Interviewer: The target is the pilus assembly protein PilM from Acetobacteraceae: MEYSKKINFQPVKVNSKTVSSITVTLPTAVQFAKFVEAGKNKSDMDAMFELVSECSGETPLTIKNLWFFVVQDAFSFLTQAPGTSSEKATKTSSETGES

The starting minibinder is: NNDDDDDEETITESEYQMYTWINGGRLKYVEGIKRMLKEEPEEGAEEKLKLTDEFARLHAEYASLLRKNGKKAKKVKKKMLDVMLKLLQ

The predicted pose of the binder on its target:
Amino acid sequence: MEYSKKINFQPVKVNSKTVSSITVTLPTAVQFAKFVEAGKNKSDMDAMFELVSECSGETPLTIKNLWFFVVQDAFSFLTQAPGTSSEKATKTSSETGES
Amino acid sequence: NNDDDDDEETITESEYQMYTWINGGRLKYVEGIKRMLKEEPEEGAEEKLKLTDEFARLHAEYASLLRKNGKKAKKVKKKMLDVMLKLLQ
């Protein structure tokens, strides 16, 4: 399971800096709770921008100025269901088998 | 006096798809919580499992209202998010 995703895109300028990629890391429970709470007082779009900002280390201003498909790709990655690893676990042997 | 819900709010198809997609992300996360609670029950798991079902119901209601009655949709959304916050804490 990947915990981080790097997303590359055609460069954009934000505040004199050129940005051509971001890397997002799966949110902690606190980060996701903040996203949920933000939706009570802000638009879903703003709440999404803040989540992507928190999980990428980029400022919200930078995130808002990215191509929208980049933000969408990031958000899809960040909203993966927790606890989906059970299906691959156990088995097999993890053990070292040999083979 | 007017009926506060009198004029049908119109959102664009793009806005509808975007809002639905963002709230779909919230639903996926809640479904993950539900799966974890079933695999590792903890104190209060039964109450939290009821909350995951309530969230799913509110999410469906929200989606059905989003293009029909934006004011009601906002009220349902607040309830939906309150349920989700209880699940996260």

Designer: Every structure and outcome here is a computed prediction, not a laboratory measurement.

Interviewer: Should I prioritize a candidate with phenylalanine in place of the binder's Trp21 and alanine in place of Gly70?

Designer: Yes, predicted binding rises, and this becomes the working design. The smaller ring keeps the target's Gln72 and Phe75 but lets go of Met48, while the binder's Lys77 gains packing against the target's Asp44. Ala70 makes no lasting contact, though it may steady its helix. Either mutation could be responsible.

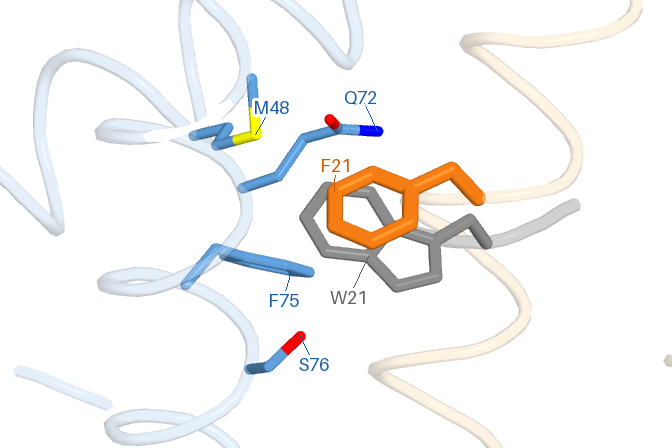
Phenylalanine in place of Trp21 near the target's Met48, Gln72 and Phe75, with the old side chain gray, the new one orange and target residues blue. Each close-up shows one of several predicted models, with close polar atoms joined by dashes; the discussion ignores those that don't recur across predictions.

Interviewer: Could alanine in place of Phe21, with glutamine in place of Glu40, weaken the interaction?

Designer: Yes, it likely does. Alanine loses the ring's hold on the target's Gln72 and Phe75. Binder position 40 has no steady contact either way, so the missing ring is the likelier cause.

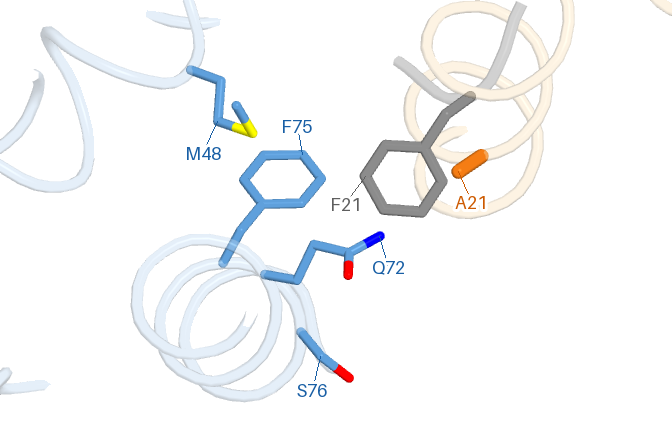
Alanine in place of Phe21, near the target's Gln72 and Phe75.

Interviewer: Do tryptophan in place of Met18, glutamine in place of Arg26 and valine in place of Leu88 strengthen binding?

Designer: No, predicted binding gets much weaker. Trp18 adds the target's Met48 and Val71 to its contacts, but Gln26 loses the salt bridge to Asp44, and Val88 reaches Phe32 without Ala33 or Val36. The binder's Lys77 also loses its hydrogen bond to the target's Gly39 backbone. These losses seem to outweigh the added packing.

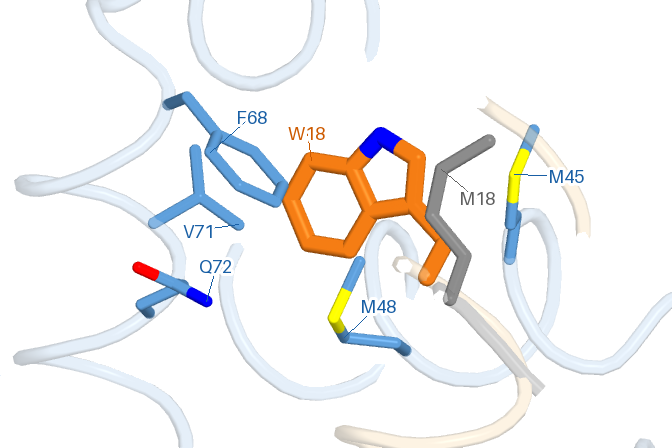
Tryptophan in place of Met18, near the target's Met45, Met48, Phe68 and Val71.

Interviewer: Does binding get worse or better with arginine in place of Tyr29 and leucine in place of Met84?

Designer: Most likely neither, so the working design stays. Arg29 keeps the target's Phe32 but drops the stretch from Thr79 to Pro82, and Leu84 keeps Val36 but drops Phe32. The contacts don't explain why this costs so little.

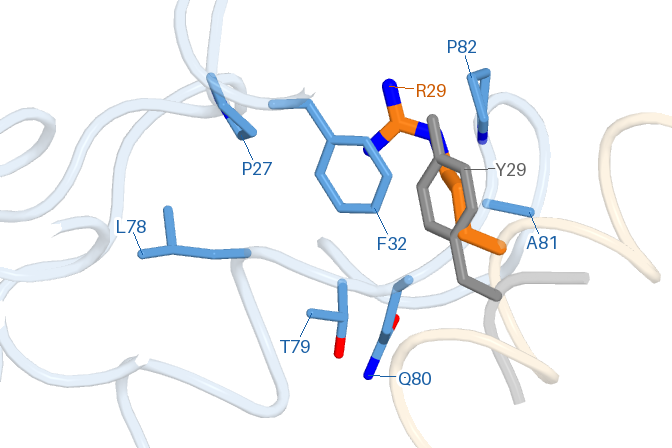
Arginine in place of Tyr29, near the target's Phe32 and Thr79 to Pro82.

Interviewer: Weaker or stronger: methionine in place of Phe21 and glutamate in place of Leu88?

Designer: Much weaker, by prediction. Met21 keeps the ring's partners and adds the target's Met48. Glu88, however, only grazes Phe32, where leucine lay against Phe32, Ala33 and Val36. A charge on that hydrophobic patch is the likelier problem.

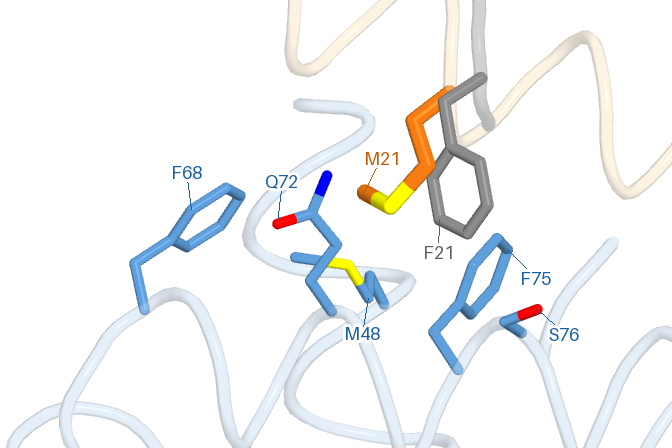
Methionine in place of Phe21, near the target's Met48, Gln72 and Phe75.

Interviewer: Is binding lost with threonine in place of Ser14, glutamine in place of Met18 and arginine in place of Tyr19?

Designer: No, a gain is predicted, and all three enter the working design. Thr14 makes no steady contact, Gln18 rests on the target's Met45 and Phe68 as methionine did, and Arg19, like tyrosine, only brushes Asp44. The binder's Lys77 even loses its packing there. Positive charge near that aspartate may help, but the contacts show no clear cause.

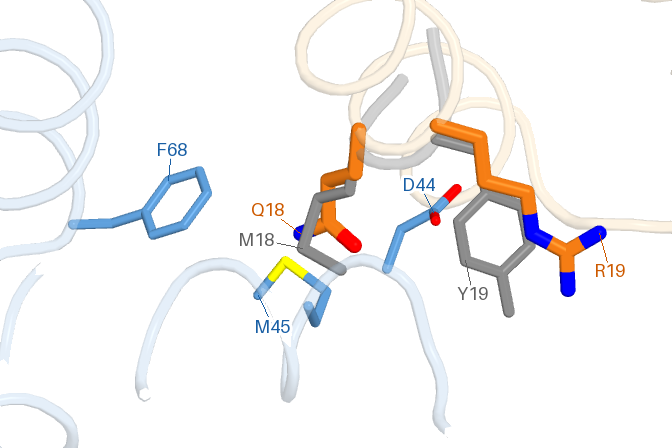
Glutamine in place of Met18 and arginine in place of Tyr19, near the target's Asp44, Met45 and Phe68.

Interviewer: Should I prioritize alanine in place of Gly25 and arginine in place of Lys28?

Designer: Yes, modelled binding rises, and both join the working design. Alanine sits against the target's Phe75, which glycine hardly reached, while position 28 remains marginal. The binder's Lys78 gains contact with the target's Lys40, and its Tyr29 leaves Thr79. The new methyl group plausibly fills a gap and steadies the helix, though it isn't tested alone.

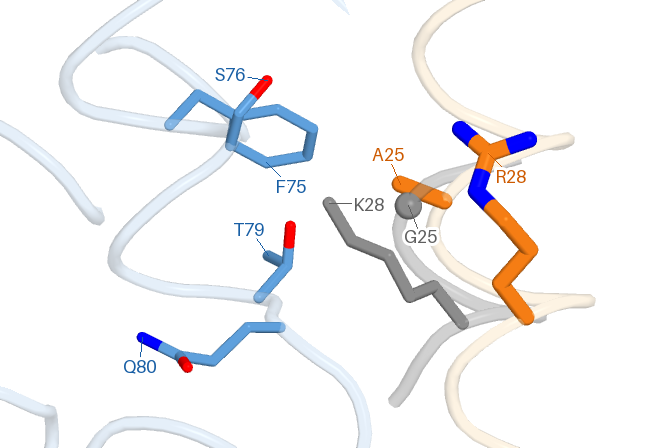
Alanine in place of Gly25 and arginine in place of Lys28, near the target's Phe75, Ser76, Thr79 and Gln80.

Interviewer: Could asparagine in place of Lys77 and isoleucine in place of Met84 weaken the interaction?

Designer: Yes, it likely weakens greatly. Lysine gives a hydrogen bond to the target's Gly39 backbone and a salt bridge to Asp44, and the short, neutral asparagine makes neither. Ile84 loses the target's Phe32, and the binder's Leu88 slips off Val36, so polar and hydrophobic contacts suffer together.

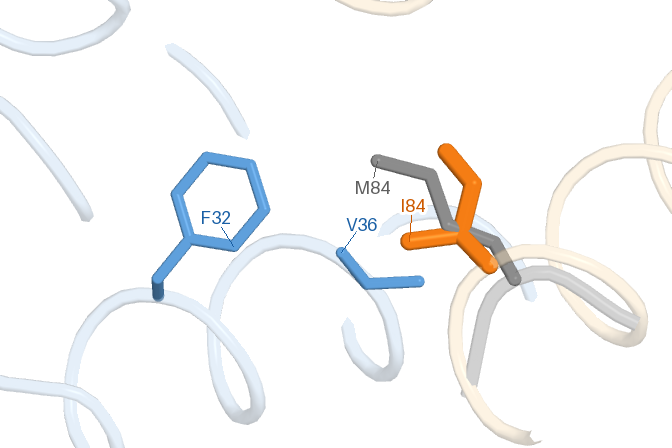
Isoleucine in place of Met84, near the target's Phe32 and Val36.

Interviewer: Do valine in place of Arg19 and phenylalanine in place of Leu88 strengthen binding?

Designer: No, it is predicted to weaken. Val19 still skims the target's Asp44, and Phe88 covers Phe32, Ala33 and Val36 as leucine did. With the partners unchanged, the lost charge or a poorer fit of the ring is only a guess.

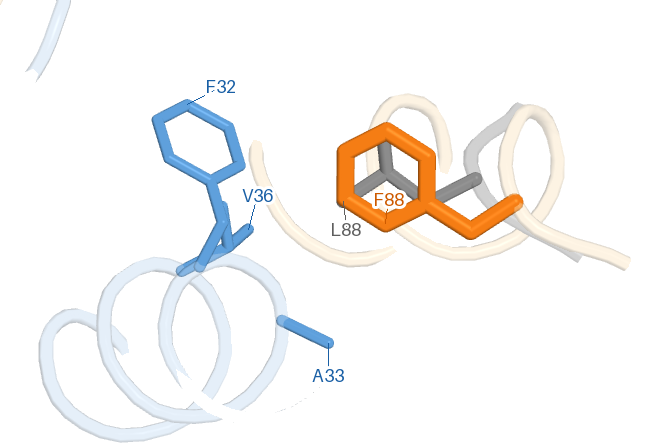
Phenylalanine in place of Leu88, near the target's Phe32, Ala33 and Val36.

Interviewer: Is binding worse or better with serine in place of Tyr29 and aspartate in place of Leu85?

Designer: Far worse, most likely. Leu85 lay against the target's Val36 and Glu37. Aspartate gains a salt bridge to Lys40 but gives up that packing and brings like charge near Glu37. The binder's Leu81 also loses Val36, and Ser29 loses Pro82. Since arginine at 29 also left Pro82 without an evident penalty, I suspect the aspartate.

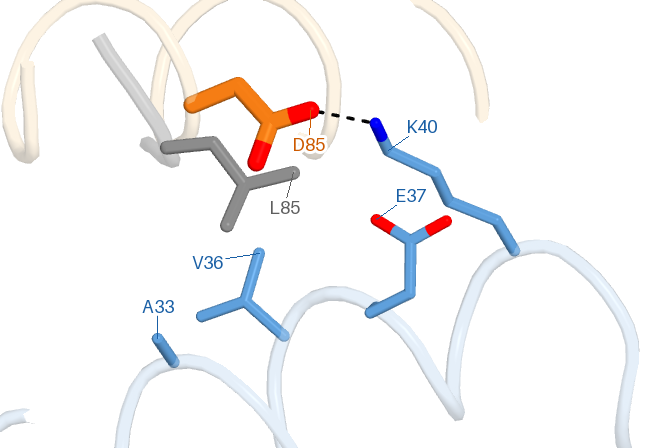
Aspartate in place of Leu85, near the target's Val36, Glu37 and Lys40.

Interviewer: Weaker or stronger: phenylalanine in place of Ile22 and valine in place of Leu85?

Designer: Far weaker, in the model. Phe22 meets the same target residues as isoleucine: Asp44, Met45, Met48 and Phe75. Yet the binder's Gln18 comes off Met45 and Phe68, and its Asn23 loses a hydrogen bond to Asp44, suggesting that the ring pushes its neighbors away. Val85 also falls short of the target's Glu37.

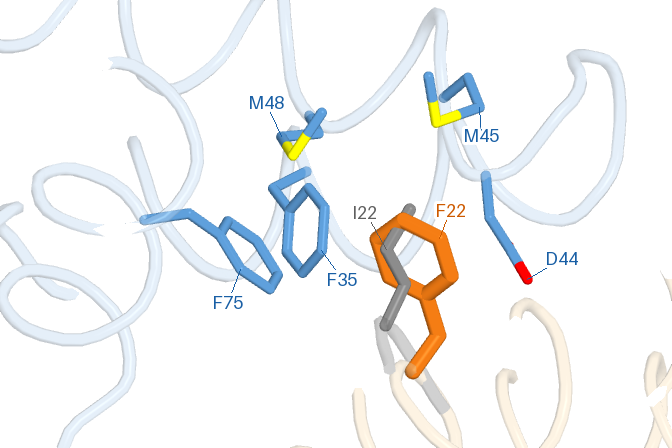
Phenylalanine in place of Ile22, near the target's Asp44, Met45, Met48 and Phe75.

Interviewer: Is binding lost with tyrosine in place of Ile22, lysine in place of Asn23 and histidine in place of Lys77?

Designer: Yes, predicted binding declines steeply, and the complex has no reliable arrangement from which to read new contacts. All three original residues touch the target's Asp44, so disturbing them together may dismantle that part of the interface.

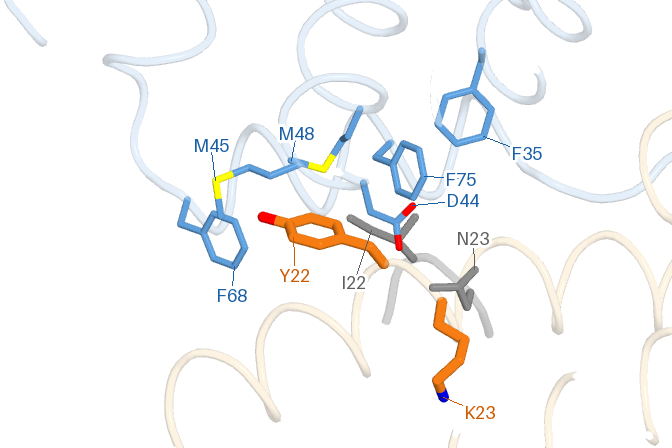
Tyrosine in place of Ile22 and lysine in place of Asn23, with the target's Asp44, Met45, Met48 and Phe75.

Interviewer: Should I prioritize asparagine in place of Ile22, glutamate in place of Arg26 and tyrosine in place of Asp82?

Designer: No, expected binding falls sharply, and the binder's placement is again uncertain. The mutations remove a hydrophobic side chain and the residues forming salt bridges with the target's Asp44 and Lys40. Glu26 might also repel Asp44.

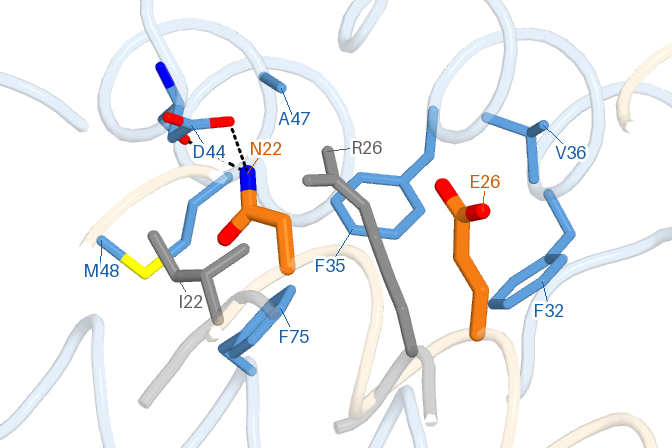
Asparagine in place of Ile22 and glutamate in place of Arg26, with the target's Phe35, Asp44, Met48 and Phe75.

Interviewer: Could tyrosine in place of Asn23, asparagine in place of Lys77 and tryptophan in place of Leu81 weaken the interaction?

Designer: Yes, probably by a lot. Trp81 extends to the target's Phe35, and both it and Asn77 hydrogen-bond to Asp44. But Tyr23 loses contact, the salt bridge from position 77 goes, and the binder's Arg26 leaves both Phe35 and Asp44. Tryptophan may be displacing the arginine, and neutral bonds seem a poor trade for the charged ones.

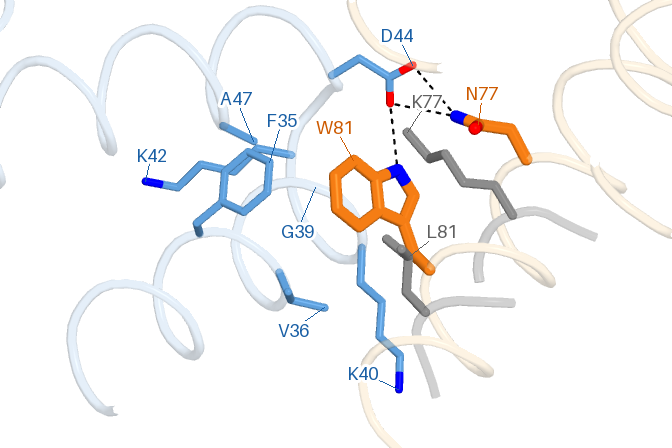
Tryptophan in place of Leu81 and asparagine in place of Lys77, near the target's Phe35, Val36, Gly39, Lys40 and Asp44.

Interviewer: Do glutamate in place of Asp7, glutamine in place of Glu31 and glutamate in place of Lys38 strengthen binding?

Designer: No, predicted binding stays about the same, and they aren't kept. None of these binder positions steadily touches the target before or after, which fits the outcome.

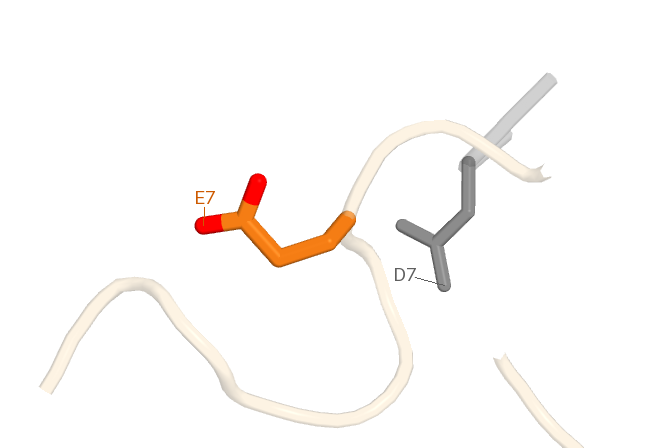
Glutamate in place of Asp7, with the old binder laid onto the new pose and no target residue close enough to draw.

Interviewer: Does binding get worse or better with glutamate in place of Thr10, serine in place of Thr14 and glutamate in place of Arg19?

Designer: Worse, most likely. Positions 10 and 14 make no lasting contact, but Glu19 presses against the target's Asp44, where repulsion is plausible. The binder's Lys77 also loses its bond to the target's Gly39, and its Leu88 leaves Ala33.

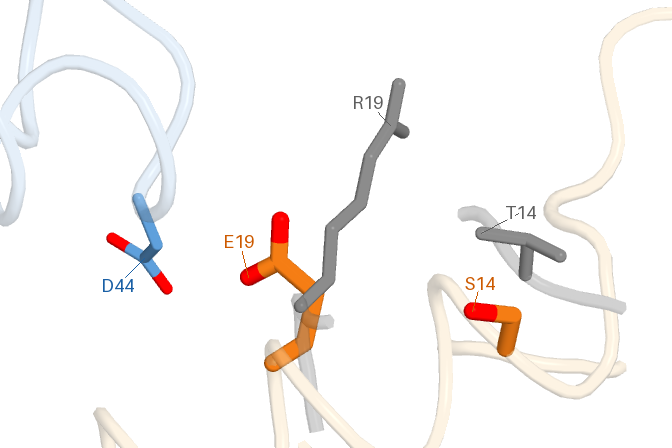
Glutamate in place of Arg19 and serine in place of Thr14, with the target's Asp44.

Interviewer: Weaker or stronger: arginine in place of Lys77 and isoleucine in place of Leu85?

Designer: Weaker, the prediction says. Arg77 keeps lysine's bonds and adds one to the target's Lys42 backbone, while Ile85 adds contact with Lys40. However, the binder's Lys78 loses the target's Lys40, and its Leu81 loses Val36. The new shapes may unseat this helix despite the extra contacts.

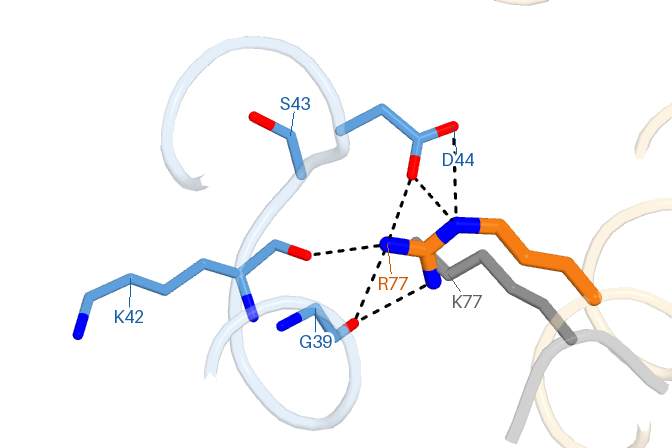
Arginine in place of Lys77, near the target's Gly39, Lys42 and Asp44.

Interviewer: Which design comes out best overall?

Designer: The working design carrying Thr14, Gln18, Arg19, Phe21, Ala25, Arg28 and Ala70. Its predicted binding is far better than the start's, and its interface is modelled with confidence: NNDDDDDEETITETEYQQRTFINGARLRYVEGIKRMLKEEPEEGAEEKLKLTDEFARLHAEYASLLRKNAKKAKKVKKKMLDVMLKLLQ

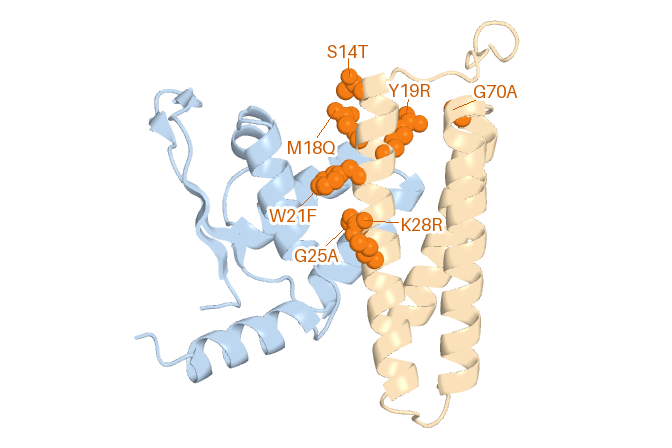
The final complex, with the target pale blue, the binder pale orange and side chains that differ from the start as orange spheres.

Interviewer: What does this target want from a binder?

Designer: The predictions favor hydrophobic side chains of the right size on two binder helices. On the first, Phe21, Ile22 and the small Ala25 gather around the target's Phe75, with Ile22 also reaching Met45 and Met48. On the third, leucines at 81, 85 and 88 join Met84 over the target's Val36 and its neighbors Phe32 and Ala33.

They also favor positive charge and hydrogen-bond donors around the target's Asp44, supplied by the binder's Arg26, Lys77 and Asn23, with Arg19 nearby. The binder's Asp82 pairs with the target's Lys40. Positions 18 and 29 can accept other long side chains, and 7, 31 and 38 appear tolerant.

Mutations come in groups, so individual effects remain inferences. Still, the predictions argue against acidic residues at 19, 26, 85 or 88, rings at 22, tryptophan at 81, and shortening 26 or 77. Extra contacts don't appear to pay when established ones are lost.